# Editing a nanobody against an RNase A-like domain

The target was an RNase A-like domain-containing protein from Lachnospiraceae.

Target sequence, possibly a single domain: MNFKEKKVIADRISVWYDEYVDRYFSDISRFGHLKNRHIDVDDKMLMRRITNEGLYFSSTFSGLSETMIVELCLCGLHEFKDEVTLYMADRDDHEDYKLFINTDRVIGKSYYKNPQLHNWDNGAVECMDFIIAIKHRLEDNGFYIATVYPVCGDFDNW

Starting nanobody, numbered sequentially along the chain: QVQLQESGGGLVQAGGSLRLSCAVSGSTFSIVAIGWYRQAPGKQREFVASIFRSGITEYRDSVKGRFTISRDNAKNTVYLQMNSLKPEDTAVYYCNALVVKKGGRGKLEHYWGQGTQVTVSS

Predicted starting complex, target first:
């Protein structure tokens, strides 16, 4: 599907997009793994997930309320309406779409896998960015949030 | 671009009331929260109250029950109703908007009004 074809469909989605975002993502249960894996998670749990699940990193928000995180995500989805509606229009794209938000303040922390065989003695790295990862809904023409998590620097490949 | 204009400050006796207004212009979909901060001479600016885009409100503990933040969407105006005022509430009150802006990546920015003086006399 070329860009002009996607734009026509995206313009149709844009008619209802704002209401969809506000209604569908009204509480934290719609935010995928955010609450269980990425809010105020202690350091032992972050490190355990890396080891047990073979992750490159594991991160958590800290010092922000659930309300603030949800509201940031909603505003991000509204600000990136053009990009998200183009993603929604391309139903054959099975990749995640990732929105990056920079805050210029510490909003969380992450542990990163040490490439050596030793433990994670270096401590957590402070994060000032976060990602909203979205996917197409299989059941309709909408999208869902797969997860939301802090990152330290550019993690486009994750 | 978001612009904020405060009004409603003044001089009031302890126990009195004032209502501050913050007129908001520009795009409102990108505003996470609009709120009030205050700064007394020689002190750091401190949070007072905020109202999120969703309508959820938050307050500094010392003002809970005395101050109420509200929004009139028709006028694009946020209000801070301040009741039972105390001399320690004396400060310059600043309206603040917390905004997600697009510029390649999303960026979280604060926008500030010019401030309005509230003076509570004994």
């Amino acid at each position: 599907m070329n860009f002009k074809e996607k734009k026509v469909i995206a313009d149709r989605i844009s008619v209802w997009y704002d209401e969809y975002v506000d209604r569908y993502f009204s509480d934290i249960s719609r935010f995928g793994h955010l609450k269980n894996r990425h809010i105020d998670v202690d350091d032992k749990m972050l490190m355990r997930r890396i080891t047990n699940e073979g992750l490159y990193f594991s991160s958590t928000f800290s010092g922000l309320s659930e309300t603030m995180i949800v509201e940031l995500c909603l505003c991000g989805l509204h600000e990136f309406k053009d990009e998200v509606t183009l993603y929604m229009a391309d139903r054959d794209d099975h990749e995640d779409y990732k929105l990056f938000i920079n805050t210029d303040r510490v909003i969380g922390k992450s542990y990163y896998k040490n490439p050596q065989l030793h433990n994670w003695d270096n401590g957590a790295v402070e994060c000032m960015d976060f990602i909203i990862a979205i996917k197409h809904r299989l059941e309709d023409n909408g999208f869902y949030i797969a997860t939301v998590y802090p990152v330290c620097g550019d993690f486009d490949n994750w | 671009q978001v612009q904020l204009q405060e009004s409603g400050g003044g001089l009031v006796q302890a126990g009195g009331s004032l209502r501050l207004s913050c007129a908001v212009s520009g795009s409102t979909f990108s505003i996470v929260a609009i709120g009030w901060y205050r700064q007394a001479p020689g002190k750091q600016r401190e949070f007072v109250a905020s109202i999120f885009r969703s309508g959820i409100t938050e307050y500094r503990d010392s003002v809970k029950g005395r101050f109420t933040i509200s929004r009139d969407n028709a006028k694009n105006t946020v209000y801070l109703q301040m009741n039972s005022l105390k001399p320690e509430d004396t400060a310059v009150y600043y309206c603040n908007a917390l905004v997600v802006k697009k510029g390649g990546r999303g960026k979280l920015e604060h926008y500030w009004g010019q401030g309005t003086q509230v003076t509570v006399s004994s």

All structures and binding effects here were predicted by computation, and none was measured.

## Design 1

Glycine in place of Ser30 and tryptophan in place of Ile31 in CDR1, with asparagine in place of Gly106 in CDR3, were predicted to impair binding severely. No reliable pose emerged. Ser30 and Ile31 had only grazed the target near Cys75, whereas Gly106 had made backbone hydrogen bonds with target strand residues Phe100 and Asn102. A side chain there may have obstructed that close approach, although the bulky tryptophan could also have been responsible.

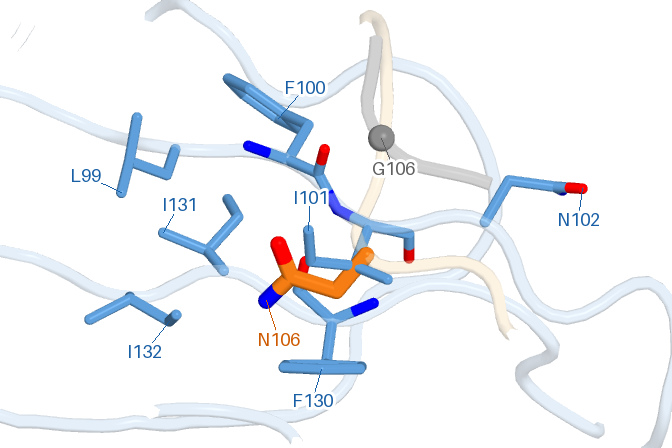
Asparagine in place of Gly106, overlaid on the earlier pose near target Phe100 and Asn102, with old side chains gray, new ones orange and target residues blue. Each close-up shows one of several predicted models, with close polar atoms joined by dashes; only those that persist from model to model count as bonds in the text.

## Design 2

Three CDR3 edits, tryptophan in place of Val100, tyrosine in place of Lys101 and phenylalanine in place of Gly106, ranked far lower than the starting design. The binder could not be placed with confidence. Its Val100 had rested against the target's helical Cys75 and Glu79, which Lys101 had approached only lightly at Glu79. Aromatic rings at both the valine and the strand-pairing glycine plausibly demanded more room than this surface offered.

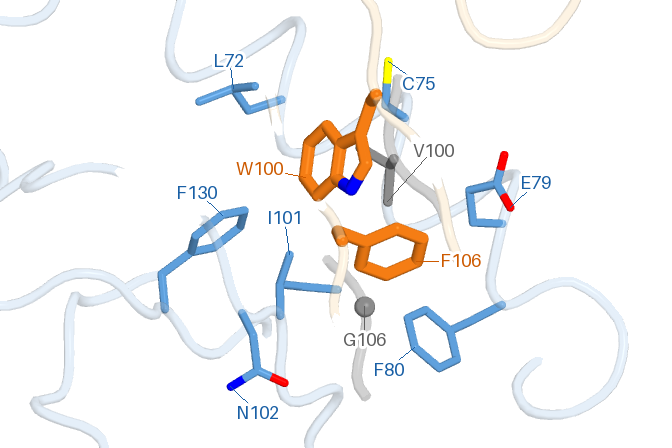
Tryptophan in place of Val100 and phenylalanine in place of Gly106, near target Cys75, Glu79 and Asn102.

## Design 3

The calculation strongly disfavored leucine in place of Phe52 in CDR2 combined with histidine in place of Gly106. Again the pose was unresolved. The binder's Phe52 had covered Thr67, Met68 and Glu71 on a target helix, a patch that leucine might cover less fully. Every replacement of Gly106 had now accompanied a lost pose, though never as the sole edit.

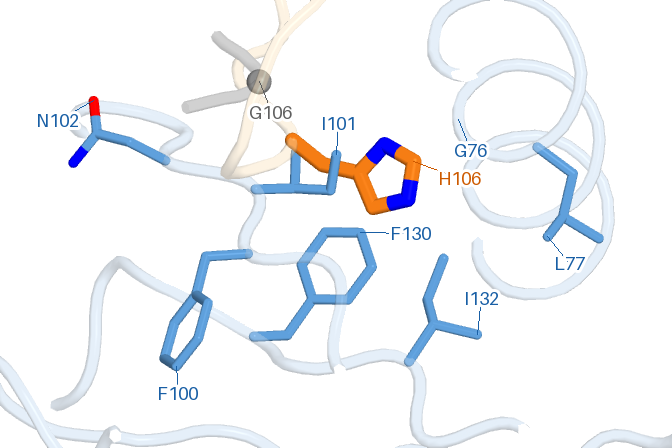
Histidine in place of Gly106, overlaid on the earlier pose near target Phe100, Ile101 and Asn102.

## Design 4

Tyrosine in place of Arg105 and arginine in place of Leu108, both in CDR3, were predicted to improve binding, and this design became the current lead. Leu108 had packed against target Leu72 and Thr103 and paired its backbone with Asn102. In a shifted pose, Arg108 formed a salt bridge with target Asp129, hydrogen-bonded to the Thr103 backbone and lay against Met128. Arginine suited this site, offering a long stem for packing and a charged tip for the aspartate.

The binder's old Arg105 had engaged target Phe100 and Asp156, but Tyr105 found no lasting partner. Elsewhere, binder Glu58 gained a hydrogen bond to Ser65, Asn96 gained one to the target's own Arg105, and Leu98 reached Leu72. Binder Phe29 left Asp18 and His78, and Arg53 lost its salt bridge with Asp22. Arg108 seemed the likelier contributor, but the gain belonged to both edits and the rearrangement.

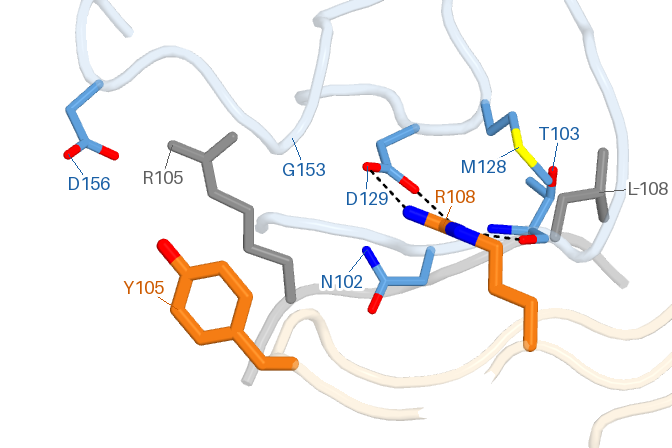
Arginine in place of Leu108 and tyrosine in place of Arg105, with the old binder overlaid on the new pose near target Thr103, Met128, Asp129 and Asp156.

## Design 5

Proline in place of Val100 and leucine in place of Arg108, both in CDR3, were computed to be highly unfavorable relative to the current lead. No dependable complex formed. Binder Val100 had by now settled between target Cys75 and Ile101, and proline could have distorted the loop there. Leucine had been tolerated at 108 in the starting design, but could not preserve the salt bridge to target Asp129.

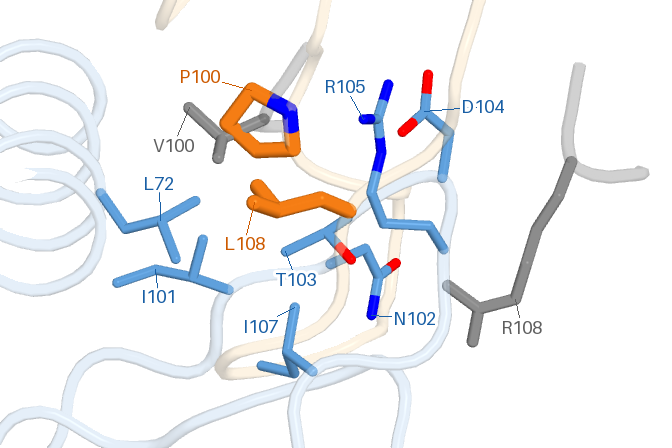
Leucine in place of Arg108 and proline in place of Val100, overlaid on the earlier pose near target Leu72, Ile101 and Thr103.

## Design 6

With threonine in place of Val100 and arginine in place of Tyr111 in CDR3, the design ranked much lower. Its pose was indeterminate. Threonine is about the size of valine, but would have brought a hydroxyl against the nonpolar target residues Cys75 and Ile101. Tyr111 had only skimmed target Asp104, so polarity at 100 was a reasonable, unproven suspect.

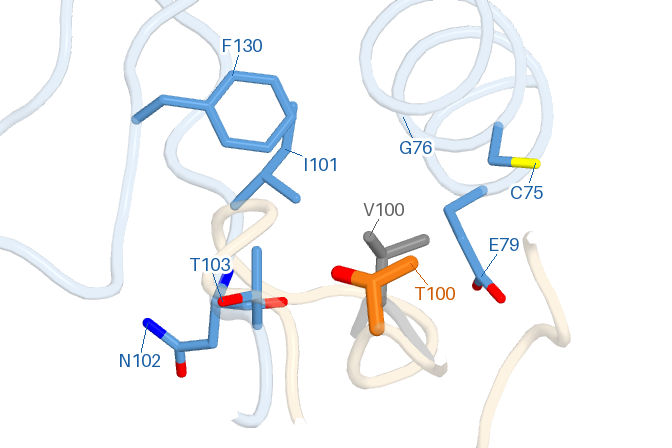
Threonine in place of Val100, overlaid on the earlier pose near target Cys75 and Ile101.

## Design 7

Proline in place of Leu98, arginine in place of Lys101 and tryptophan in place of Tyr105, all in CDR3, were predicted to diminish binding sharply. The model gave no trustworthy placement. Leu98 had packed against target Met68, Leu72 and Arg105, Lys101 had paired its backbone with target Asn102, and Tyr105 had been free. Proline probably cost the most, since it shortens the hydrophobic reach and constrains the backbone.

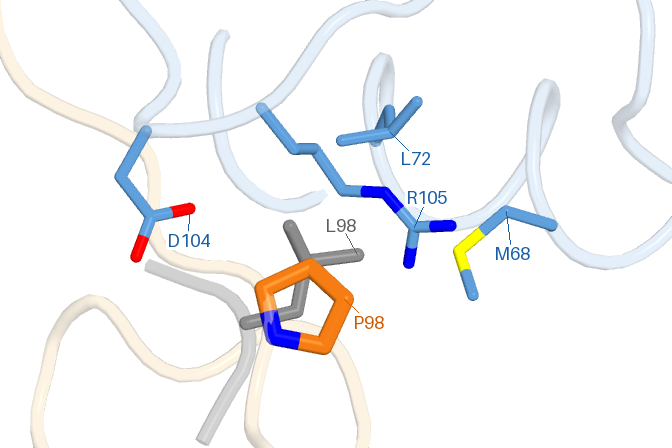
Proline in place of Leu98, near target Met68, Leu72 and Arg105.

## Design 8

Glycine in place of Ser30 in CDR1 and leucine in place of Ile56 in CDR2 were disfavored by the calculation. Gly30 turned a glancing contact with target Glu79 into a backbone hydrogen bond. Leu56, however, scarcely reached target Thr67, where isoleucine had packed. Leucine branches farther from the backbone, and the looser fit may have outweighed the new bond.

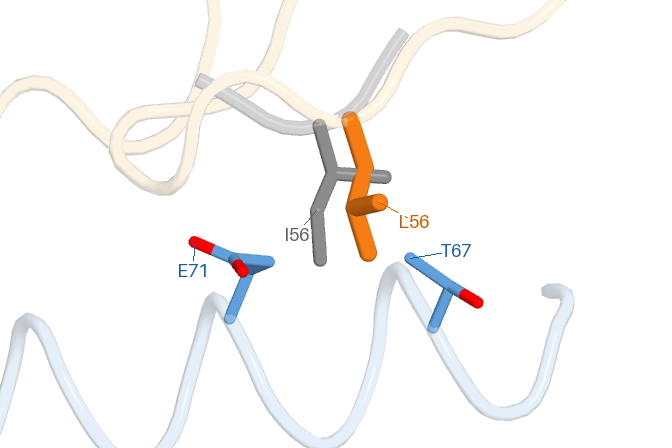
Leucine in place of Ile56, near target Thr67 and Glu71.

## Design 9

The design with lysine in place of Phe29 in CDR1, plus asparagine in place of Val99 and arginine in place of His110 in CDR3, ranked lower than the current lead. Lys29 merely brushed target Glu79 from a previously disengaged position. Asn99 packed against and hydrogen-bonded to target Asp104, which valine had only grazed, and binder Lys101 gained packing on Asn102.

However, His110 had packed on Asp104 and bonded to its backbone, whereas Arg110 lay against the target's Arg105, bringing positive charges together. Hydrogen bonds from binder Asn96 to that arginine and from Arg108 to Thr103 also disappeared. Repulsion and these losses probably exceeded the gains.

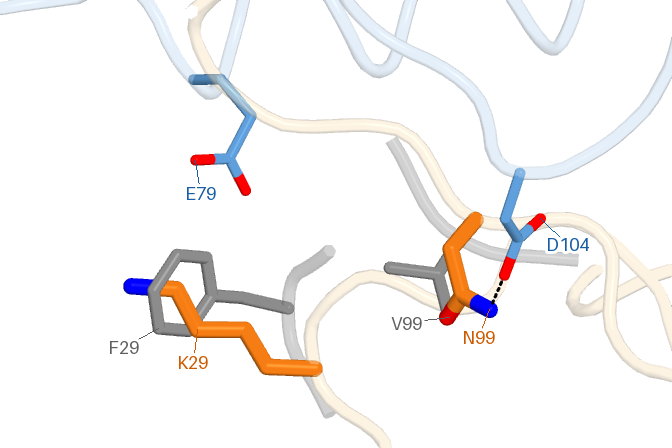
Asparagine in place of Val99 and lysine in place of Phe29, near target Asp104 and Glu79.

## Design 10

Tyrosine in place of Arg53 in CDR2, with leucine in place of Val99 and aspartate in place of Tyr105 in CDR3, left predicted binding essentially unchanged. Arg53 had packed on target Cys75. Tyr53 kept that contact, packed against and hydrogen-bonded to Asp22 and His78, and made a backbone bond to Glu71. Leu99 and Asp105 stayed peripheral. Binder Ser54 added a backbone bond to Glu71 and Lys101 packed on Asn102, while Glu58 lost Ser65. The richer contacts brought no evident benefit, and the edits were not kept.

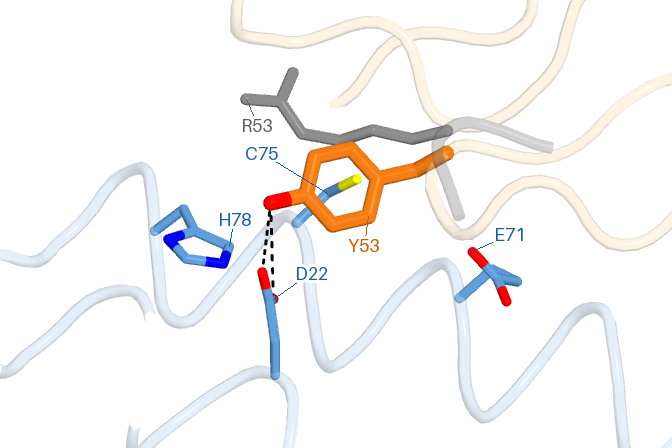
Tyrosine in place of Arg53, near target Asp22, Glu71, Cys75 and His78.

## Design 11

Tryptophan in place of Phe29 in CDR1 and arginine in place of His110 in CDR3 were computed to be very unfavorable. No convincing pose remained. Phe29 had lacked a steady partner, while His110 had held target Asp104. Repulsion from target Arg105 may have recurred, but design 9 had kept a pose with Arg110, so that edit hardly explained the whole loss.

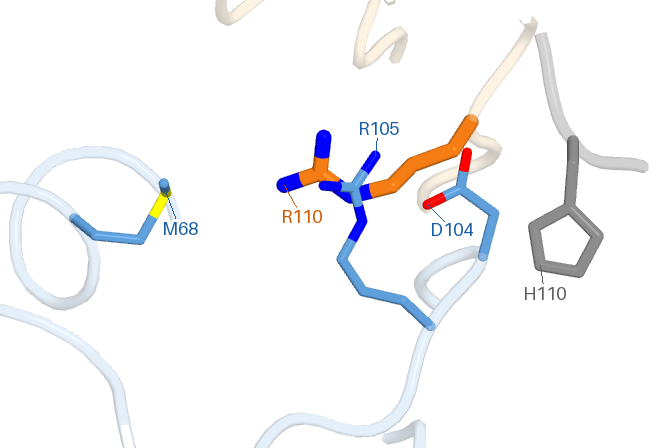
Arginine in place of His110, overlaid on the earlier pose near target Asp104 and Arg105.

## Design 12

A large drop in rank followed arginine in place of Ser30 in CDR1, alanine in place of Ser54 in CDR2 and asparagine in place of Tyr105 in CDR3. The complex could not be modelled reliably. Ser30 had sat at the edge of target Glu79, and Tyr105 had been unengaged. Alanine removed the hydroxyl through which Ser54 had bonded to target Glu71 and offered little packing in exchange, though crowding by Arg30 was also possible.

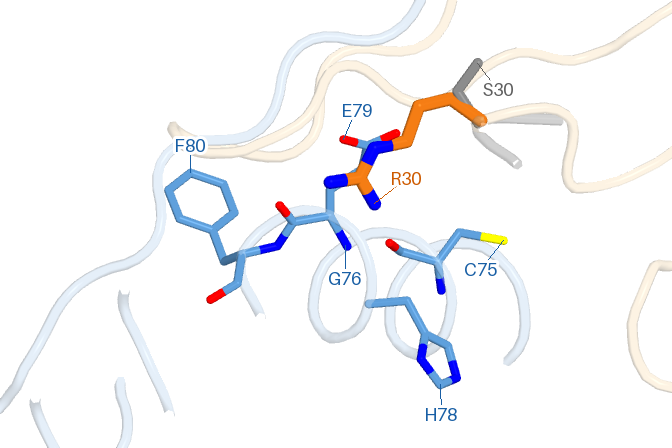
Arginine in place of Ser30, overlaid on the earlier pose near target Cys75, His78 and Glu79.

## Design 13

Proline in place of Ile56 in CDR2 and valine in place of Tyr105 in CDR3 were predicted to boost binding, making this the current lead. Pro56 retained the packing on target Thr67, and Val105, like tyrosine, had no steady contact. The gains appeared nearby in CDR2: Arg53 recovered its salt bridge with target Asp22 and its hydrogen bond to His78, and Ser54 added a backbone bond to Glu71. Proline may have held the loop in a shape that presented these residues better.

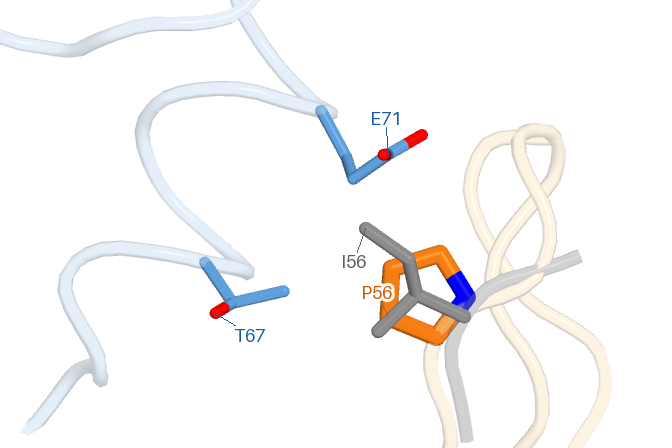
Proline in place of Ile56, near target Thr67 and Glu71.

## Design 14

Glutamine in place of Pro56 in CDR2 and tyrosine in place of Gly104 in CDR3 were predicted to impair binding. Gln56 still packed on target Thr67, and Tyr104 preserved the glycine's backbone bond to target Asn102. Yet binder Ser54 lost its backbone bond to Glu71. This fitted a role for proline in shaping CDR2, although a cost from the tyrosine could not be excluded.

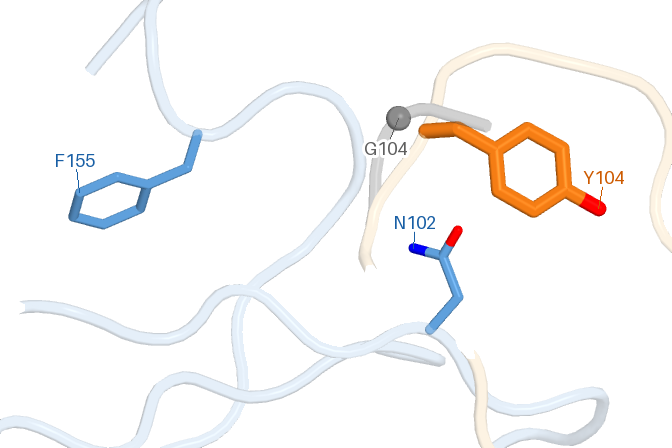
Tyrosine in place of Gly104, near target Asn102 and Phe155.

## Design 15

The calculation favored isoleucine in place of Thr28 in CDR1, leucine in place of Ser54 in CDR2 and tyrosine in place of Val105 in CDR3, and the design became the current lead. Positions 28 and 105 made no stable contact before or after. Leu54 gave up serine's side-chain hydrogen bond to target Glu71, kept the backbone bond, and packed against Asp22, Glu71 and Leu74. Binder Arg53 lost its packing on His78 but remained hydrogen-bonded to it. Covering Leu74 and the carbon portions of the acidic side chains probably repaid the lost serine bond, though this edit was not tested alone.

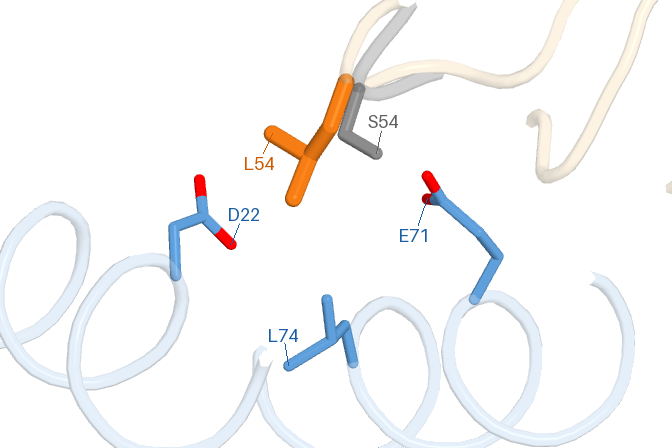
Leucine in place of Ser54, near target Asp22, Glu71 and Leu74.

## Design 16

Alanine in place of Val99, isoleucine in place of Val100 and isoleucine in place of Glu109, all in CDR3, ranked far below the current lead. Positions 99 and 109 remained at the fringe of target Asp104. Ile100 extended valine's packing on target Cys75 and Ile101 to Thr103, and binder Lys101 gained packing and a hydrogen bond at Asn102, while Leu54 lost its backbone bond to Glu71. These modest changes did not account for so large a decline.

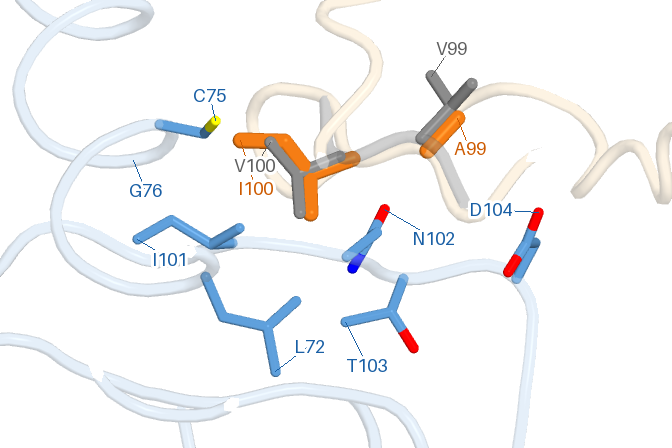
Isoleucine in place of Val100 and alanine in place of Val99, near target Cys75, Ile101, Thr103 and Asp104.

## The best design and what the predictions favored

Design 15 was the best overall, ranking far above the start with a confidently predicted interface. It carried forward Ile28, Leu54, Pro56, Tyr105 and Arg108.

Final sequence: QVQLQESGGGLVQAGGSLRLSCAVSGSIFSIVAIGWYRQAPGKQREFVASIFRLGPTEYRDSVKGRFTISRDNAKNTVYLQMNSLKPEDTAVYYCNALVVKKGGYGKREHYWGQGTQVTVSS

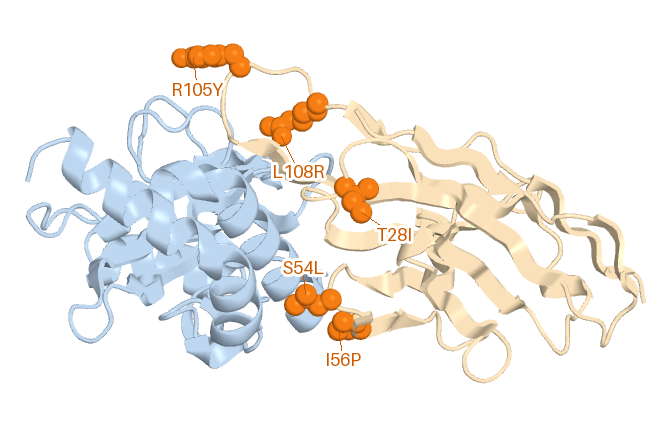
The final complex, with the target pale blue, the binder pale orange and side chains that differ from the start as orange spheres.

Along the target helix running from Thr67 past Cys75, the predictions favored hydrophobic cover from binder Val32, Phe52, Leu54 and Leu98. Compact Pro56 sat on Thr67, and Val100 fitted between Cys75 and Ile101. Around this core, binder Arg53, Lys102 and Arg108 met the target's acidic Asp22, Glu83 and Asp129, while Glu58 and Asn96 hydrogen-bonded to target Ser65 and Arg105.

The predictions also favored a CDR3 backbone lying close to the target's strand, with binder Lys101, Gly103 and Gly104 bonding to Phe100 or Asn102, and His110 holding target Asp104. Binder positions 28 and 105 supplied no steady contact.

Because edits always came in groups, the cautions remained inferences. The calculations argued against replacing binder Val100 or Gly106, putting proline at 98, or placing a positive charge at 110 beside the target's Arg105. They favored snug nonpolar packing on the helix, positive side chains aimed at the surrounding acids, and loop shapes that preserved the backbone hydrogen bonds.